Researcher: Let's start with the two chains. The target is outer membrane protein H (Skp) from Gammaproteobacteria, a periplasmic chaperone.
Target sequence: MRKTWPLILFLFGWILPISNSCAEGKIGYVDMNALINQSPQILAANQTLTTEFEEQNNRISQQEADLQLLENTISKEGNFMTPDKLLELQERTRILDRQVRRAKEDMKDSITIRNSQLVDDVQNKIKTVVAEYAEANGYDAILINAILYANKNIDITDEILQKLRADYSSGE
Starting binder, 66 residues: SDERRRRRRRMLEFLLEILEEAEEDYEEALESDDFTERDYQKILFRRITKVLIELFSRIMNEDDDD

The predicted pose of the binder on its target:
């Protein structure tokens, strides 16, 4: 007689650990608009954008002052100039006027692009912090925006905001 | 002087053009069924508006200093 029962018990033991590994879904929620609007990272982004475009605005203002000076010189002294000198100043005025218009267009494009870049950087920072918090706390998914209702038990907005404030203070 | 005042007025009009273009982008997004795009454009408009208001304030203070 051969006893084959030890192999049967081995196979059943293998099955039992699999049936105990049932995953439970854990869902969180963040109010992305609240995080962006209250984060110190967005306040810093606003200061950066303001400083960059104050510098551009000051440069354009200087170019307009130079243009005004040329126009006034032609208006007040043009009749007392040689034709060659008057033509030279008129050509410089036309060139500077075109440069001012181009600088204004470049500033309009730059401010739009920089605004978008800085907002995207803050959103990416928030997404990183949310992902880190979610992994550390066993979340399977985090819902954002466009929900009708979130129980305060799943709303982690304040926890994420506290982490954003802590990261800002430490230079992250 | 009158020249400085005219330059300041032209600069303020230019900053208003930037704000009007940003408002048009947001208004265009409001016609979309994409709520994510509408929220994104709203954020952009709020940020650029805040920056332009700050620049307006700095221009007005320069005039007071003169």
């Amino acid at each position: 007689m051969r006893k084959t029962w030890p192999l049967i018990l081995f196979l059943f033991g293998w099955i039992l650990p699999i049936s105990n590994s049932c995953a439970e879904g854990k869902i969180g929620y963040v109010d992305m608009n609240a995080l962006i609007n209250q984060s110190p990272q967005i306040l810093a982004a606003n200061q950066t954008l303001t400083t960059e475009f104050e510098e551009q605005n000051n440069r354009i203002s200087q170019q307009e002052a130079d243009l005004q000076l040329l126009e006034n010189t032609i208006s007040k002294e043009g009749n007392f100039m040689t034709p060659d000198k008057l033509l030279e100043l008129q050509e410089r005025t036309r060139i500077l006027d075109r440069q001012v218009r181009r600088a204004k267009e470049d500033m309009k494009d730059s401010i739009t692009i920089r605004n978008s870049q800085l907002v995207d950087d803050v959103q990416n920072k928030i997404k990183t912090v949310v992902a880190e918090y979610a992994e550390a706390n066993g979340y399977d998914a985090i819902l954002i925006n466009a929900i009708l209702y979130a129980n305060k038990n799943i709303d982690i907005t304040d926890e994420i905001l506290q982490k954003l404030r802590a990261d800002y203070s430490s230079g992250e | 002087s009158d020249e400085r005042r005219r330059r300041r007025r032209r600069m303020l009009e230019f900053l208003l053009e930037i704000l009007e273009e940003a408002e048009e982008d947001y208004e265009e997004a409001l016609e979309s069924d994409d709520f994510t795009e509408r929220d994104y454009q709203k954020i952009l408009f709020r940020r650029i508006t805040k920056v332009l208001i700050e620049l307006f304030s700095r221009i007005m203070n320069e005039d007071d200093d003169d």
How does the binder sit?

Modeller: It lays two helices against the target's helices. On helix 1, Met11 packs on the target's Asn57, Ile60 and Ser61, Phe14 on Lys104, Met107 and Lys108, and Glu21 forms a salt bridge with Lys108. On helix 2, Ile43 packs on Ile36 and Val119, Leu44 on Asn115, Ser116 and Val119, and Leu55 on Phe53 and Glu54. Arg58 pairs with Glu54. All of this is computed: the interfaces are models, and the binding effects are predictions scored from them, not measurements.

Researcher: The starting design is our first reference. Round one has two mutations, Phe14→Asp and Leu55→Ala. Phe14 covers Lys104, Met107 and Lys108; Leu55 sits near the end of helix 2, on Phe53 and Glu54. What happens?

Modeller: Predicted affinity decreases, so the reference stays. Asp14 forms salt bridges with Lys104 and Lys108 but no longer packs on Met107, and Ala55 keeps only Phe53. Both mutations shed nonpolar surface, which probably hurts, but the round can't divide the blame.

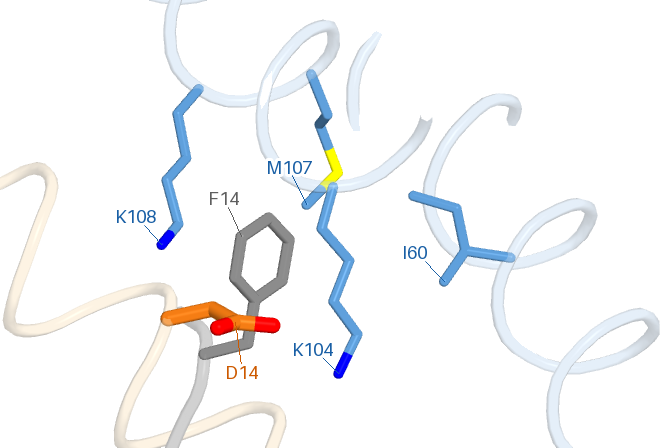
Phe14→Asp beside target residues Ile60, Lys104, Met107 and Lys108, with the old side chain in gray, the new one in orange and the target in blue. Here and below, any dashes link polar atoms that lie close in one sampled model; a bond that most other predictions lack is treated as absent in the text.

Researcher: Next, two on helix 2: Asp39→Ser and Lys50→Phe. Asp39 makes only marginal contact with Asn33 and Asn145, and Lys50 is just as marginal against Asn46.

Modeller: Predicted affinity holds steady, and the reference is unchanged. Phe50 now packs on Asn46, while Ser39 touches nothing consistently. An aromatic ring against a polar asparagine probably gains little.

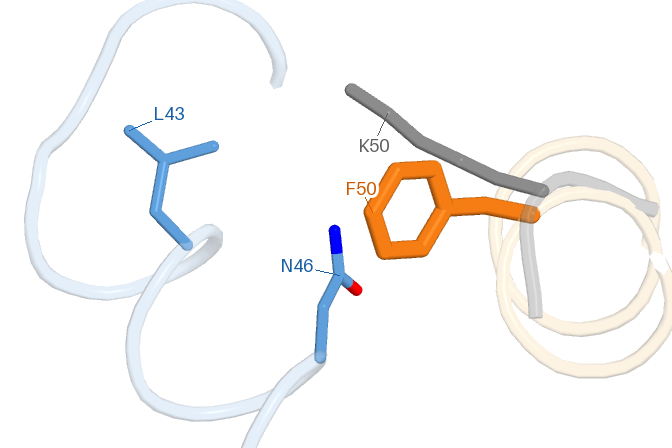
Lys50→Phe near target residues Leu43 and Asn46.

Researcher: Now a single mutation in the middle of helix 2, Arg47→Lys. The arginine packs on the target's Ile42.

Modeller: There is essentially no change in predicted affinity, so Arg47 stays. Lys47 reaches more of the target, packing on Ile42, Ala45, Asn46, Asn115 and Val119 and hydrogen-bonding to Asn115. The positive charge is the same, though, which may be why the extra contacts bring no benefit.

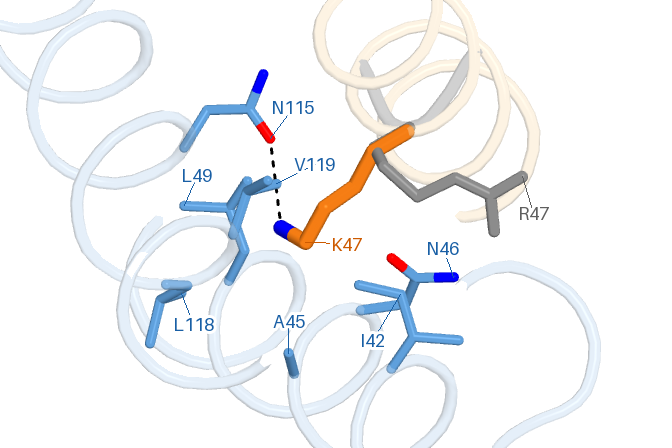
Arg47→Lys among target residues Ile42, Ala45, Asn46, Leu49, Asn115, Leu118 and Val119.

Researcher: Back to helix 1 with Phe14→Met, alone this time. Phe14 still lies over Lys104, Met107 and Lys108. Can another nonpolar side chain replace it?

Modeller: Not according to the model: predicted affinity decreases, and Phe14 is kept. The placement of Met14 is too uncertain to read contacts from. One possible reason is that methionine lacks the aromatic ring that phenylalanine sets against the two lysines.

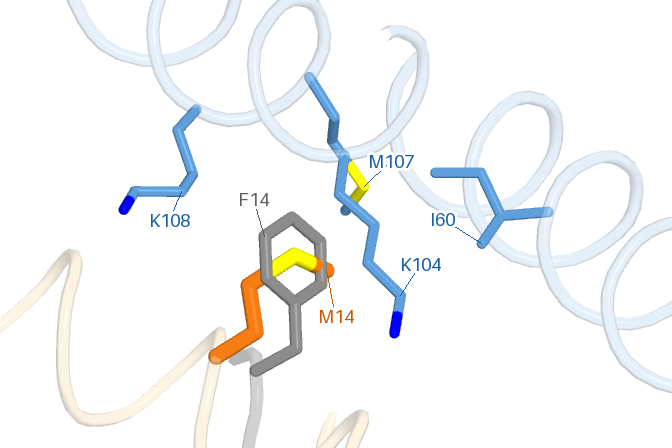
Phe14→Met beside target residues Ile60, Lys104, Met107 and Lys108.

Researcher: Position 47 again, now Arg47→Leu. The arginine's one packing partner is Ile42.

Modeller: Predicted affinity increases, and the Leu47 design becomes the reference. Leu47 packs on Asn46, Leu49 and Val119, and nearby Arg46 now packs on Asn37. The likely reason is that the mutation takes a charge away from a largely uncharged patch.

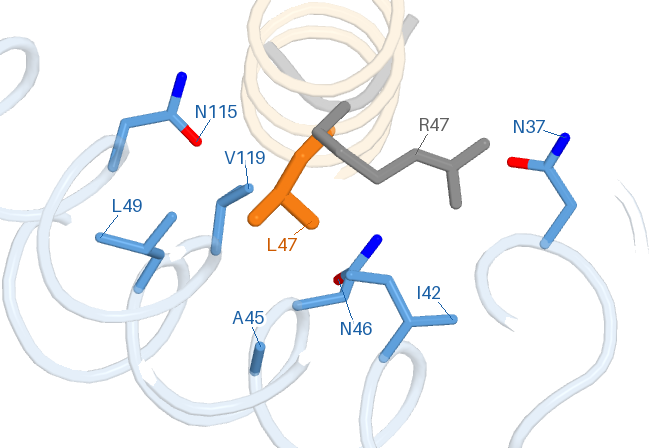
Arg47→Leu among target residues Asn37, Ile42, Ala45, Asn46, Leu49, Asn115 and Val119.

Researcher: On that new reference, take Phe14→Glu with Arg46→Asn. Phe14 has its usual three partners, and Arg46 packs on and hydrogen-bonds to Asn37.

Modeller: There is a large decrease in predicted affinity, and the reference stands. Glu14 forms salt bridges with Lys104 and Lys108, yet Asn46 hardly reaches the target's Asn37, and Glu21 loses its own bridge to Lys108. Glu14 and Glu21 may be competing for the same lysine, though the two mutations can't be judged separately.

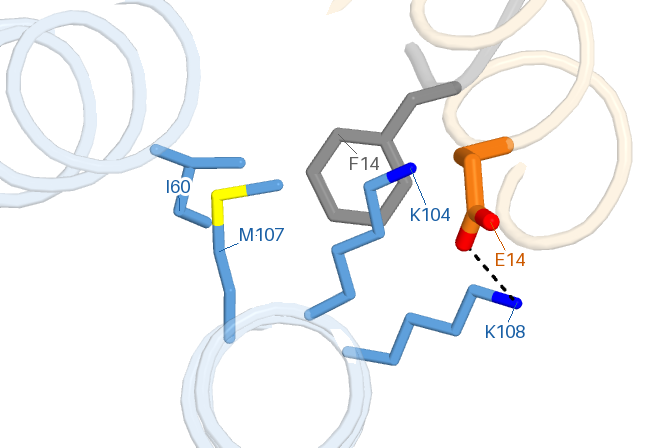
Phe14→Glu beside target residues Ile60, Lys104, Met107 and Lys108.

Researcher: Near the start of helix 1, try Arg7→Asn. The arginine packs on Ala65.

Modeller: Predicted affinity barely moves, so Arg7 remains. Asn7 gives up Ala65 and hydrogen-bonds to Ser61, to both its side chain and its backbone. One modest polar contact seems to have been traded for another.

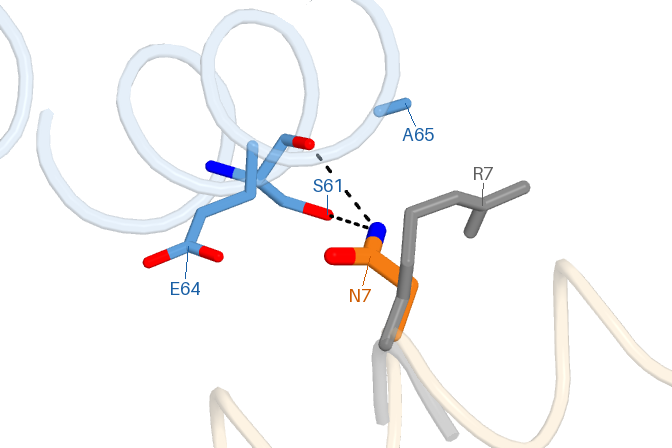
Arg7→Asn near target residues Ser61, Glu64 and Ala65.

Researcher: What if position 47 turns acidic, with Leu47→Glu? Leucine packs on Asn46, Leu49 and Val119.

Modeller: Predicted affinity drops sharply, and Leu47 stays. The binder settles in a different pose, with Glu47 only grazing Asn33. A negative charge probably suits the nonpolar side chains here poorly.

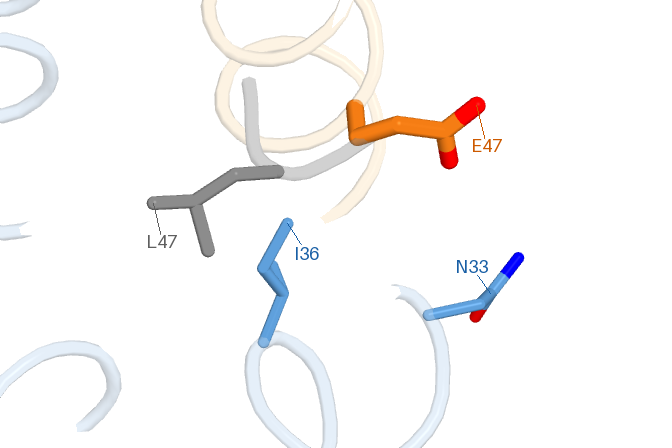
Leu47→Glu, with the old binder laid onto the new pose, near target residues Asn33 and Ile36.

Researcher: Two at once: Phe14→Asp and Leu47→Phe. Phe14 packs on Lys104, Met107 and Lys108, and Leu47 on Asn46, Leu49 and Val119.

Modeller: Again a large decrease, and neither mutation is carried forward. Phe47 packs widely, on Ile42, Ala45, Asn46, Leu49 and Val119. Asp14 bridges to Lys104 but lies close to the target's Glu64, a like charge that probably repels it. Phe47 can't be judged from this pair.

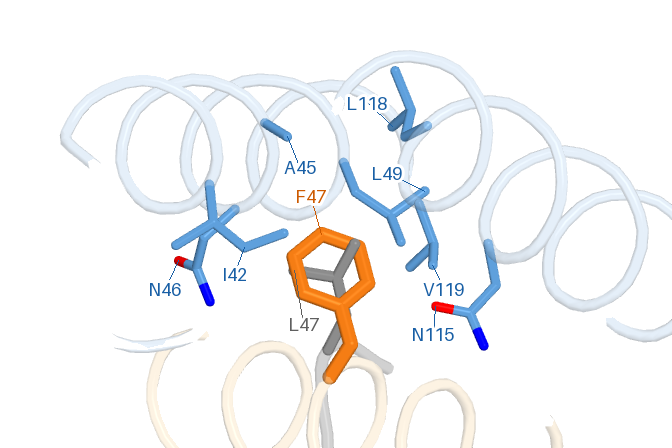
Leu47→Phe among target residues Ile42, Ala45, Asn46, Leu49, Asn115, Leu118 and Val119.

Researcher: Another pair: Phe14→Asn, plus Val51→Leu on helix 2. Phe14's partners are as before, and Val51 packs on Asn46, Leu49 and Thr50.

Modeller: Predicted affinity decreases, so both original residues stay. Asn14 keeps only Lys104, while Leu51 packs on Leu49, Thr50 and Ile111. The small polar side chain at 14 probably covers too little, but Leu51's share is unknown.

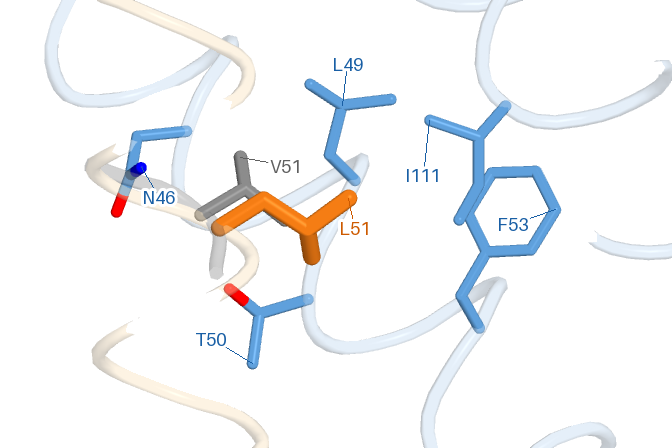
Val51→Leu near target residues Asn46, Leu49, Thr50, Phe53 and Ile111.

Researcher: Leu47→Ser, then, by itself. It swaps a nonpolar side chain for a small polar one where leucine packs on Asn46, Leu49 and Val119.

Modeller: Predicted affinity stays about level, and Leu47 is retained. Ser47 hydrogen-bonds to Asn46 and Asn115 instead of packing. Serine is uncharged, like leucine, and can satisfy the polar neighbours, which may make up for the lost packing.

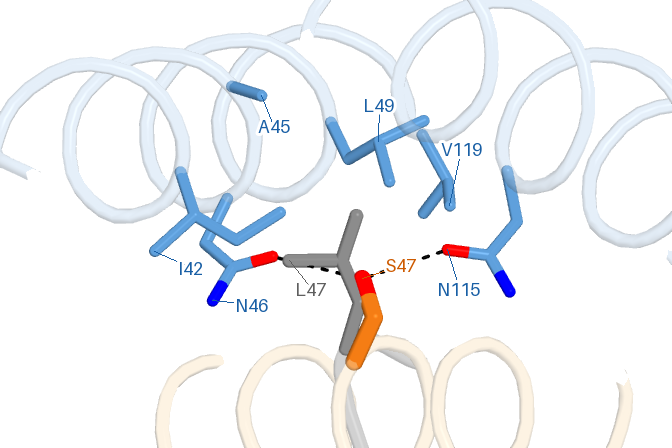
Leu47→Ser among target residues Ile42, Ala45, Asn46, Leu49, Asn115 and Val119.

Researcher: Now Leu47→Ile with Glu54→Asn. Leu47 has the same three partners, and Glu54, further along helix 2, packs on Thr50.

Modeller: Predicted affinity decreases, and the reference is unchanged. Ile47 packs on Ile42, Asn46 and Asn115, but Asn54 scarcely meets Thr50, and Val51 loses Asn46. The contacts don't show which mutation matters more.

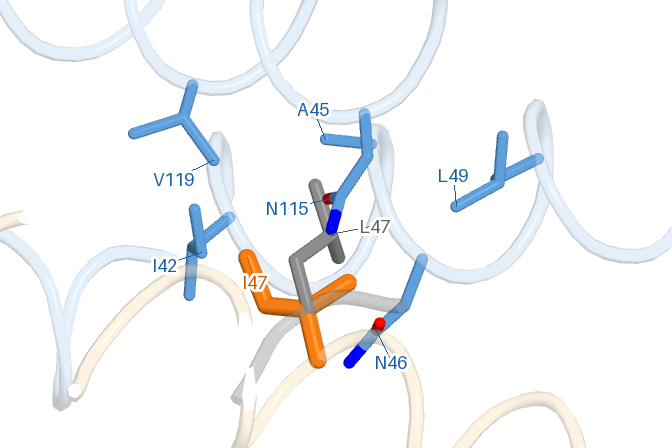
Leu47→Ile among target residues Ile42, Ala45, Asn46, Leu49, Asn115 and Val119.

Researcher: At the start of helix 1, Glu3→Gln. The glutamate hydrogen-bonds to Asn72.

Modeller: No real change in predicted affinity, so Glu3 stays. Gln3 makes the same hydrogen bond, so the negative charge is probably not essential there.

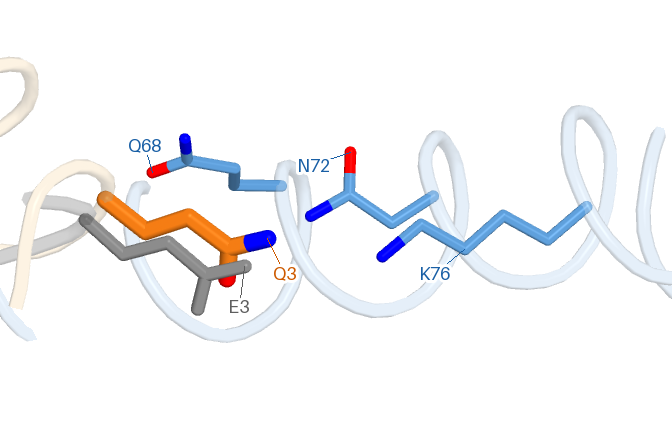
Glu3→Gln near target residues Gln68, Asn72 and Lys76.

Researcher: Lys50→Leu, alone. The lysine has only that marginal contact with Asn46.

Modeller: Predicted affinity decreases, and Lys50 is kept. The pose shifts, and Leu50 has no lasting contact with the target. The contacts don't explain the loss beyond that.

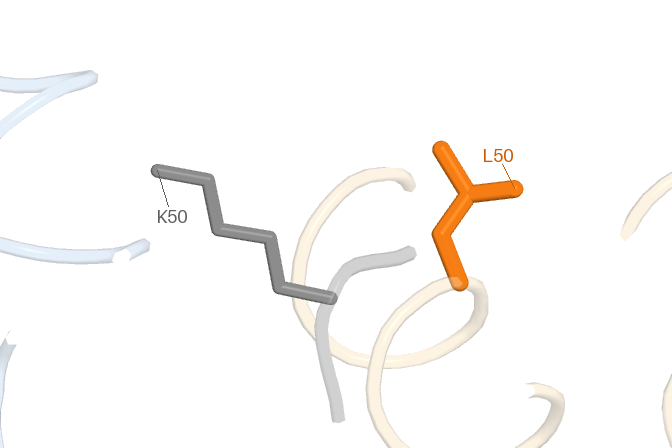
Lys50→Leu, with the old binder laid onto the new pose and no target residue close enough to draw.

Researcher: The same Lys50→Leu, now joined by Glu21→Met. Glu21 packs on Lys108 and forms a salt bridge with it.

Modeller: Another decrease, and the reference holds. The pose differs again, and neither new side chain keeps a target contact. Methionine can't pair with Lys108, which may contribute, but Lys50→Leu already loses on its own.

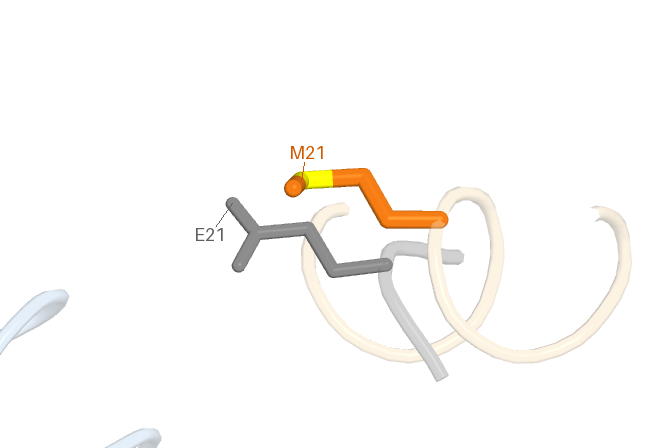
Glu21→Met, with the old binder laid onto the new pose and no target residue close enough to draw.

Researcher: How about Phe35→His with Leu47→Trp? Phe35 has no steady target contact, and Leu47 packs on Asn46, Leu49 and Val119.

Modeller: A large decrease in predicted affinity, so both stay out. Neither new side chain is placed reliably, so there are no contacts to explain the result or to separate the two.

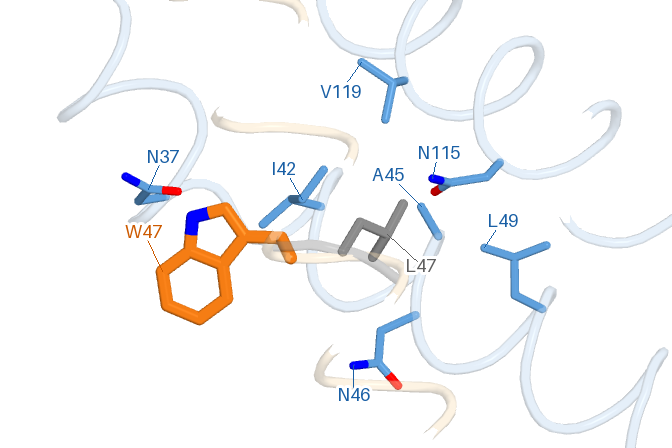
Leu47→Trp, laid onto the earlier design's pose, among target residues Asn37, Ile42, Ala45, Asn46, Leu49, Asn115 and Val119.

Researcher: Two away from the target: Thr36→Glu in helix 2 and Asp63→Glu in the tail after it. Neither old residue touches the target steadily.

Modeller: Predicted affinity increases, and this design becomes the reference with both mutations. Neither glutamate touches the target. Elsewhere, Arg10 gains a salt bridge with Glu64 and Arg7 a hydrogen bond to Ser61, while Glu17 loses its bridge to Lys108. The direct contacts don't explain the gain, and the credit is shared.

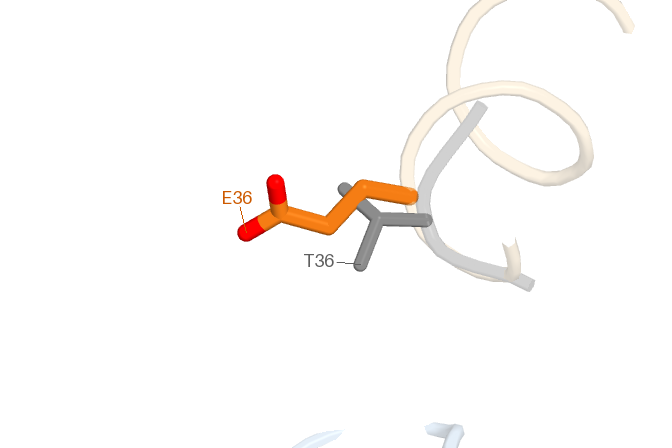
Thr36→Glu, with no target residue close enough to draw.

Researcher: So which design finishes as the overall best?

Modeller: That one, carrying Arg47→Leu, Thr36→Glu and Asp63→Glu. Its predicted affinity shows a large increase over the starting design, and its modelled interface is confident.
Final binder: SDERRRRRRRMLEFLLEILEEAEEDYEEALESDDFEERDYQKILFRLITKVLIELFSRIMNEEDDD

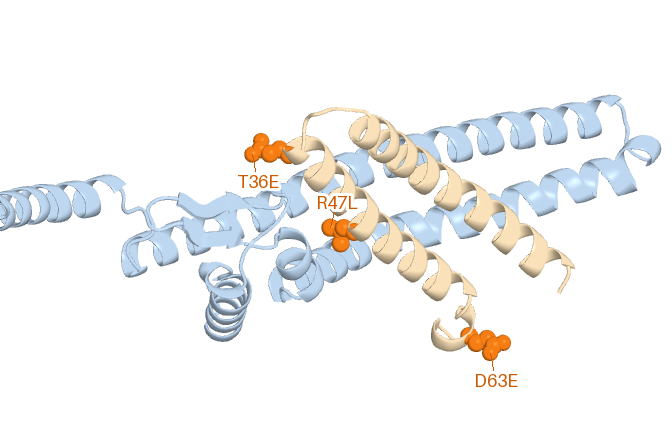
The whole final complex, with the target in pale blue, the binder in pale orange and the side chains that differ from the start as orange spheres.

Researcher: What does this target want from a binder?

Modeller: The predictions favor an aromatic residue at 14, over Lys104 and Met107. Every replacement there loses, including acids that pair with the lysines, although only methionine was tried alone. At 47, they favor an uncharged side chain: leucine beats arginine, serine matches leucine, lysine is no better than arginine, and glutamate is much worse. Phenylalanine, isoleucine and tryptophan appear there only in losing pairs, so they remain open.

Keep Lys50 rather than leucine; phenylalanine was tolerated there alongside Asp39→Ser. Positions 3 and 7 accept the polar swaps tried. Nonpolar Ile43, Leu44 and Leu55 carry much of the modelled helix 2 contact, and Met11 and Ile18 do so on helix 1, but of these only Leu55 was varied, and only in a pair. Charges look useful where they meet an opposite partner: Glu21 with Lys108, Arg10 with Glu64 and Glu71, Arg58 with Glu54. Avoid an acid at 47, and don't count on a new salt bridge to replace Phe14. The glutamates at 36 and 63 are worth keeping together, since their separate effects are unknown.